# A helical minibinder against ribosome-binding factor A

A phenylalanine on a β-strand, with methionine, serine and threonine side chains around it and helices nearby, marked the binding site on ribosome-binding factor A from Bacteroidota. All structures and binding outcomes described here were computed, and none was measured in an experiment.

Target sequence: MDATRQNKIDRLIQKVLGEIFQLKSRSLFDGAMITVTRVNVTKDLSLARVYLSLFATKDQQALIVKIKASSKEIKRELAAKVKNQLRLMPELEYFLDDSLDYIENIDKLLKQ

Starting binder, 82 residues: SKEAEEEIKIEQGILAKKLKKSLKNYIKAFRSDEEKAKIRKELKKLLKKIEEFEKMEGLSPKMKRFLEILKIHADQKLSVLQ

The predicted pose of the binder on its target:
């Protein structure tokens, strides 16, 4: 699979997963704001690495565990929504994107 | 100078915290159509402020990434309110 196709698939998965997380926020994730910030699929489409920014949650680690526990349901919904564009659905692997926590590090540096 | 760089970093950090706090205030559940419309308006203002911030000189790569992610969150919330 060439890089242009990979980038298109990356953006497709990012968009659709973002919509899925919006819909599931209240019912499964306690109203936390979950944003897909980046997706990287492998060339063979066996794996999609999904980077999540988690906002308005008291415990990011507990939330990422809950998201991973829901992965089968999330993958099923993703597959249904993109079936006309992707015949094979990659496994999903979730990673925390802590870029919004950067500002807390600046506070520590400025105070010290 | 090193002192001038430190002052710019402090000012950018204060602004970034203010924008993040503003976003946090706007993701609360709304109780009425009037509150929904107000939140949509405030999110549009926030996006404009983020875009103005992105145009500043001297932004570190980490600050640029912070603003990008903050903008993605704000856009996502705005789309849910439409």
């Amino acid at each position: 699979m060439d890089a242009t196709r990979q980038n298109k698939i990356d953006r497709l998965i990012q968009k659709v997963l973002g919509e899925i997380f919006q819909l599931k926020s209240r019912s499964l994730f306690d109203g936390a704001m979950i944003t897909v910030t980046r997706v990287n699929v492998t060339k063979d489409l066996s794996l999609a690495r999904v980077y999540l920014s988690l906002f308005a949650t008291k415990d990011q680690q507990a939330l990422i565990v809950k998201i991973k526990a829901s992965s089968k349901e999330i993958k099923r919904e993703l597959a249904a929504k993109v079936k006309n564009q992707l015949r094979l659905m990659p496994e999903l692997e979730y990673f925390l994107d802590d870029s919004l926590d950067y500002i807390e590090n600046i506070d520590k540096l400025l105070k010290q | 100078s090193k002192e001038a760089e430190e002052e710019i970093k402090i000012e950018q950090g204060i602004l970034a915290k203010k924008l993040k706090k503003s976003l946090k205030n706007y993701i609360k559940a709304f109780r009425s159509d009037e509150e929904k419309a107000k939140i949509r308006k405030e999110l549009k203002k926030l996006l404009k402020k983020i875009e103005e911030f992105e145009k500043m000189e001297g932004l570190s790569p980490k600050m640029k990434r912070f603003l990008e992610i903050l903008k993605i969150h704000a856009d996502q919330k705005l789309s849910v309110l439409q």

In the starting model, the binder's first helix laid K20, L23 and K24 against that phenylalanine, target F55. From the third helix, binder I69, I72 and H73 covered target T35 and T37. Both helices also met the target's C-terminal stretch, from D97 to L110. Each mutant was compared with its parent, the best design up to that point.

## The phenylalanine patch and its margins

The binder swap L23Y was predicted to leave binding about the same, and the parent was kept. Leucine and tyrosine both rested on target F55 from the first helix, so an aromatic ring found no new partner. Elsewhere, binder I72 left target T35, binder H73 left target M33, and binder R65 approached the similarly charged target R38.

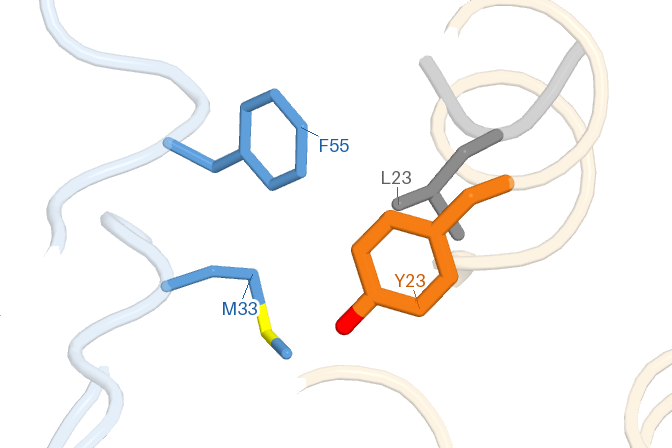
Binder swap L23Y, with the old side chain in gray, the new one in orange, and target M33 and F55 in blue. In every panel, a dashed line is a polar contact in that particular model; the text counts only contacts that most of the models share.

Together, A29V and R65K were predicted to boost binding, and this mutant became the parent. Loop position 29 had no lasting target contact in either form. In the third helix, arginine's salt bridge to target D97 gave way to a lysine that only grazed D97 and S99, while binder H73 gained contact with target F55. The salt bridge therefore seemed dispensable, although neither swap could be credited alone.

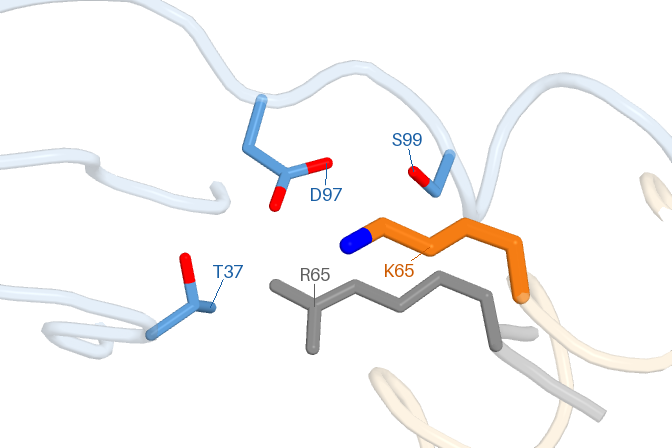
Binder swap R65K beside target T37, D97 and S99.

A mutant carrying M63V and I72L in the third helix was predicted to diminish binding and was set aside. Methionine had leaned on target Y102, whereas the shorter valine scarcely reached target I103. Leucine at 72 kept isoleucine's contact with target T37 but not T35, and binder I69 lost target S99. Thinner packing at either position may have been responsible.

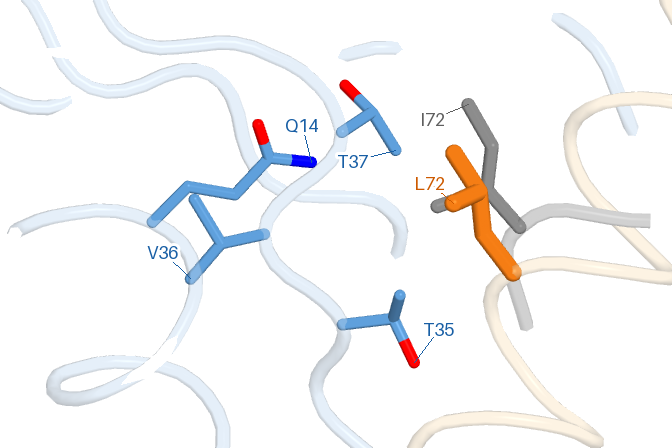
Binder swap I72L with target Q14, T35, V36 and T37.

R31Q made no appreciable difference to predicted binding and was not retained. The swap removed a positive charge from a binder loop, where neither arginine nor glutamine engaged the target steadily. Binder I27 picked up a contact with target A56, without evident benefit.

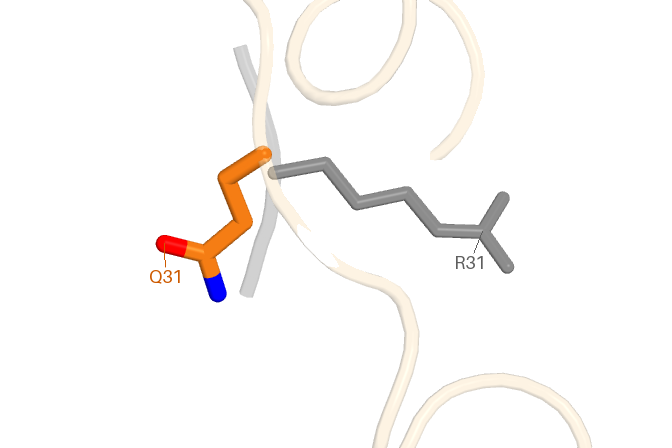
Binder swap R31Q, with no target residue near enough to be drawn.

## Where the target's strands meet its helix

Combining L15Y with H73Y was predicted to boost binding, and both swaps were carried forward. Position 15, in the first helix, had no steady partner on the target before or after. Binder H73 had hydrogen-bonded to target T35 and S53 and lain against M33, F55 and L100. The larger tyrosine instead spread over target Q22, M33, I34 and T35, with a backbone hydrogen bond to Q22.

The first helix also changed partners: binder K20 and K24 gained target M33, while binder A16 and L23 lost target I103 and F55, respectively. Bridging the target's strand and helix at position 73 was a plausible source of the gain, but it was never separated from L15Y.

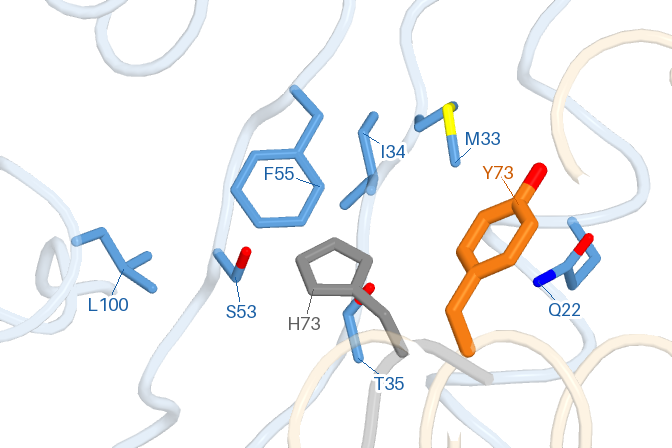
Binder swap H73Y among target Q22, M33, I34, T35, S53, F55 and L100.

The I72M and S79E mutant was predicted to diminish binding sharply, so the parent stood. Methionine held on to target T35 and added T37. Farther along the third helix, serine had hydrogen-bonded to target E19, but glutamate found no stable contact. The salt bridge from binder K17 to target D107 also disappeared. Repulsion between the two glutamates was a reasonable explanation, though a cost from I72M could not be excluded.

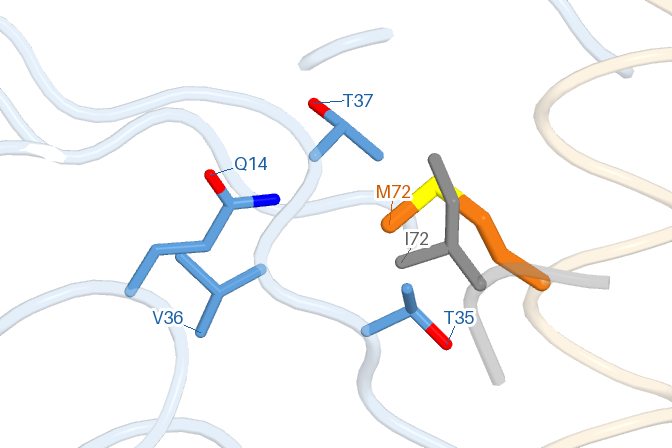
Binder swap I72M near target Q14, T35, V36 and T37.

I27L with V80E was predicted to diminish binding greatly and was discarded. Loop residue 27 moved from target R26 to M33 and F55. In the third helix, valine had nestled against target E19, Q22 and L23, and glutamate held none of them. The whole binder shifted, losing the salt bridge between its K17 and target D107. A carboxylate probably suited that partly nonpolar, partly acidic patch poorly, although the two swaps were not tested apart.

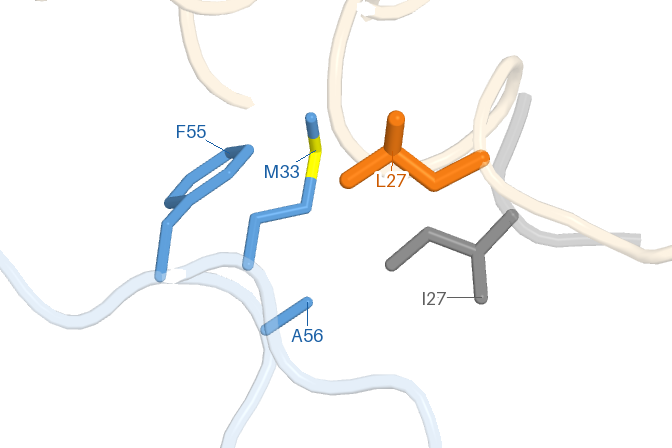
Binder swap I27L with target M33, F55 and A56, the old binder overlaid on the new pose.

With K24M and K28D, predicted binding stayed roughly level, and neither swap was kept. Methionine in the first helix touched target M33 and A56 just as lysine had, suggesting that this contact relied on the side chain's nonpolar length. In the loop, aspartate turned a glancing contact with target R26 into a salt bridge, while binder I27 lost its hold on R26. The new charge pair brought no net advantage in this combination.

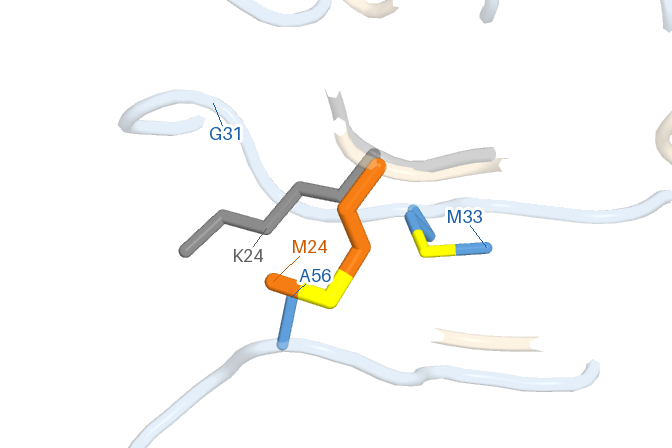
Binder swap K24M beside target G31, M33 and A56.

On its own, K77L was predicted to diminish binding severely, and it was rejected. The parent's lysine, in the third helix, had both lain against target Q22 and hydrogen-bonded to it. A leucine side chain cannot donate a hydrogen bond, which may explain the loss. The mutant could not be placed reliably on the target, so its own contacts remained unknown.

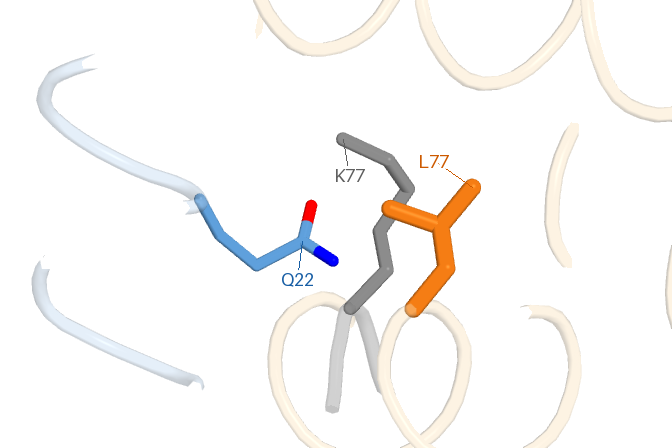
Binder swap K77L near target Q22, the mutant superimposed on the parent's pose.

## The binder's loop and the strand surface

The loop swap K28R was predicted to have little effect on binding, and the parent remained in place. Lysine and arginine each only brushed target R26. The exchange preserved a long, positive side chain beside a positive target residue and added no interaction.

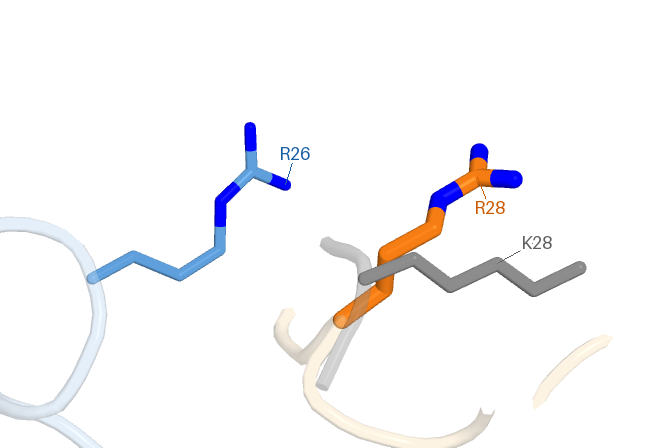
Binder swap K28R next to target R26.

Pairing I27V with I69V left predicted binding essentially unchanged, and the mutant was not adopted. The loop valine contacted target G31 and M33 instead of R26. In the third helix, V69 retained target T35, T37 and F55 but no longer reached S53. Binder Q76 gained target Q22, while binder K20 and Y73 lost target M33 and I34, respectively. Trimming a carbon from each branched side chain appeared tolerable.

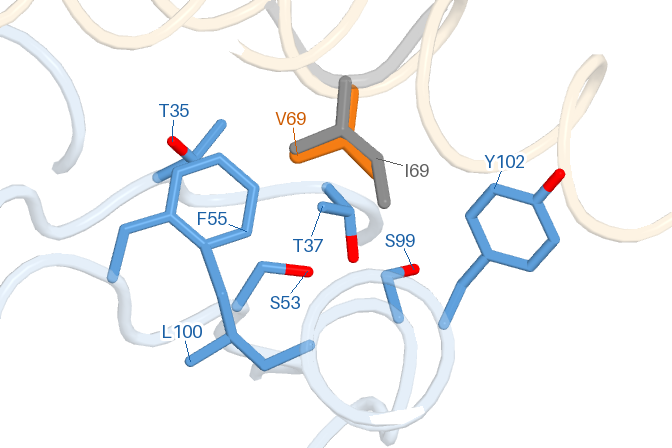
Binder swap I69V with target T35, T37, S53, F55, S99, L100 and Y102.

The mutant bearing K24M and I69W was predicted to diminish binding drastically and was dropped. In the parent, binder K24 had met target M33 and A56, and binder I69 had sat among target T35, T37, S53 and F55. No trustworthy arrangement of the mutant complex emerged. Because K24M had been tolerated alongside K28D, the likelier cause was a tryptophan too bulky for a space that accepted isoleucine or valine.

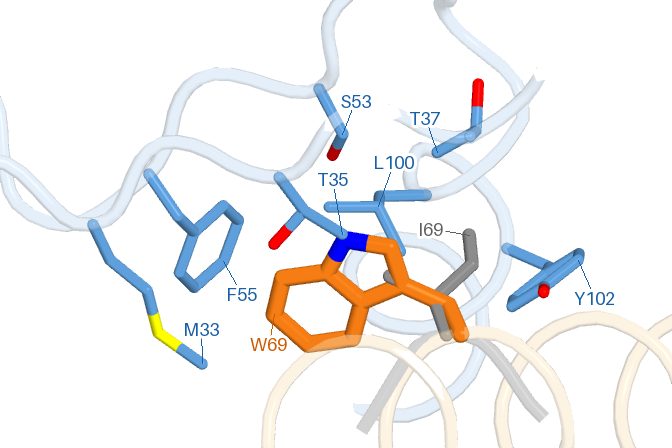
Binder swap I69W amid target M33, T35, T37, S53, F55, L100 and Y102.

The single swap K28L was predicted to boost binding strongly, making this mutant the parent. Lysine had made marginal contact with target R26, and leucine made similarly faint contact with target Q22, so the contacts did not explain the gain. Since neither arginine nor aspartate, the latter paired with K24M, had improved on lysine, this loop position may have preferred a nonpolar side chain to a charged one.

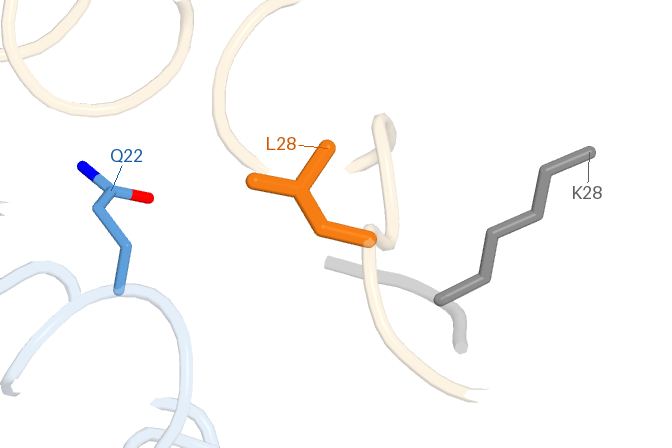
Binder swap K28L near target Q22, the old binder overlaid on the new pose.

## The target's C-terminal stretch

Predicted binding held about steady with G13K and S22A, two first-helix swaps that were not carried forward. Glycine had offered the target no stable contact, whereas lysine reached target Y102, I103 and I106. Binder position 22 stayed out of the interface. Binder K17 also gained target I103, while binder I69 lost target T37. Broader coverage of the C-terminal stretch thus yielded no overall gain.

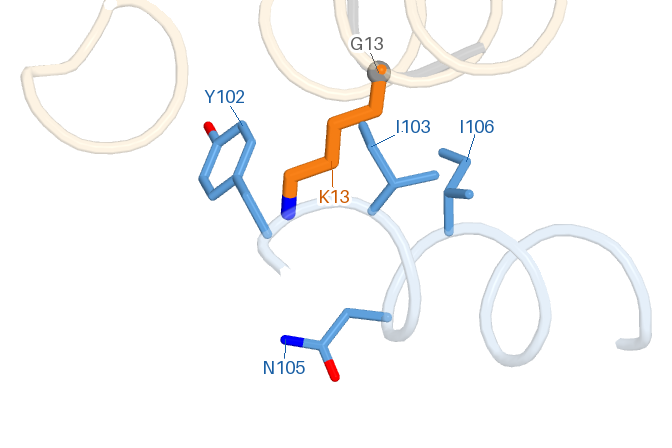
Binder swap G13K with target Y102, I103, N105 and I106, the old binder overlaid on the new pose.

M63V and I69V together were predicted to diminish binding, and the parent was retained. Binder M63 had no steady target contact in this parent, and valine merely skimmed target I103. At position 69, valine exchanged target S53 for L100, and binder I10 gained target I106 and L110. These contacts offered no clear reason for the decline. M63V had now appeared in two poorer mutants, and valine's low helix propensity might have unsettled the third helix, but that swap was never isolated.

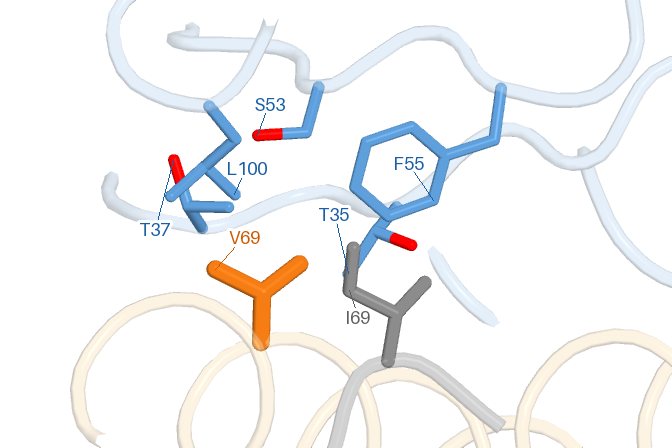
Binder swap I69V against target T35, T37, S53, F55 and L100.

## The strand edge beside target Q22

Y73T with Q76I, both in the third helix, was predicted to diminish binding steeply and was not kept. Threonine touched target M33 and hydrogen-bonded to T35 but gave up tyrosine's links to Q22. Isoleucine lay along target K15, G18, E19 and Q22, yet could not replace glutamine's hydrogen bond to the backbone of target V36. Binder V80 also lost target Q22. The added nonpolar contact apparently failed to offset the missing ring, the missing amide, or both.

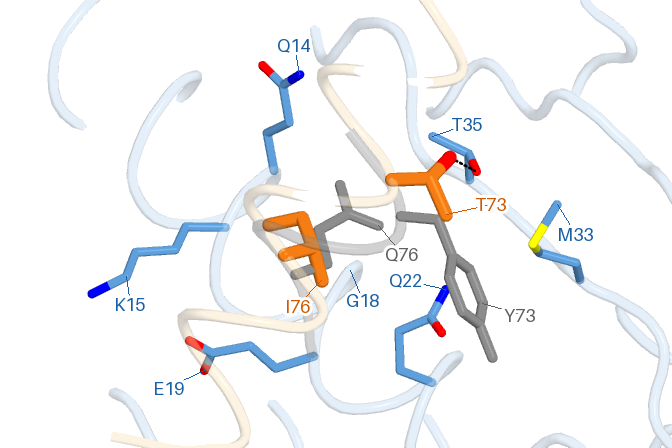
Binder swaps Q76I and Y73T with target Q14, K15, G18, E19, Q22, M33 and T35.

## The interface as a whole

The best design overall was the K28L mutant, which also carried L15Y, A29V, R65K and H73Y. It was predicted to bind far better than the starting binder, and its interface was modelled with confidence.

Final binder: SKEAEEEIKIEQGIYAKKLKKSLKNYILVFRSDEEKAKIRKELKKLLKKIEEFEKMEGLSPKMKKFLEILKIYADQKLSVLQ

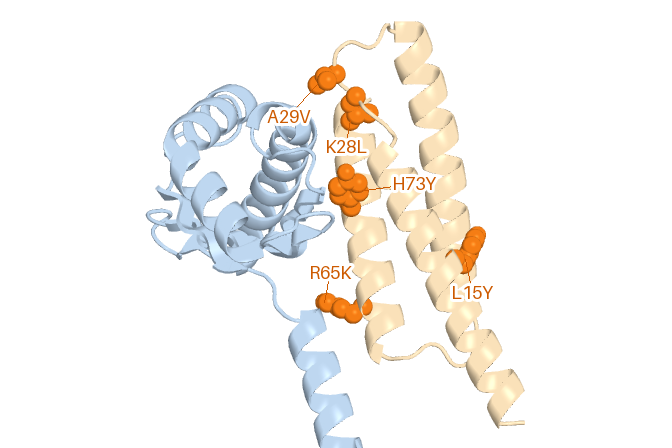
The final complex, with the target in pale blue, the binder in pale orange, and side chains that differ from the start as orange spheres.

The predictions favored a binder whose third helix spanned the target's strands and the helix bearing Q22. On the strands, this meant a modest branched side chain at binder position 69, supported by nonpolar F66, L70 and I72 over target F55 and T35. Long side chains at binder positions 20 and 24 covered target M33. Toward the target's helix, the favored binder residues were tyrosine at 73, hydrogen-bond donors at 76 and 77, a small polar serine at 79 and a nonpolar valine at 80, although only position 77 among these was tested alone. Leucine was preferred at loop position 28 despite scant target contact.

The predictions argued against replacing binder K77 with leucine. Less directly, through paired swaps, they disfavored great bulk at 69, valine at 63, acidic residues at 79 or 80 near target E19, and giving up binder Y73 and Q76 together.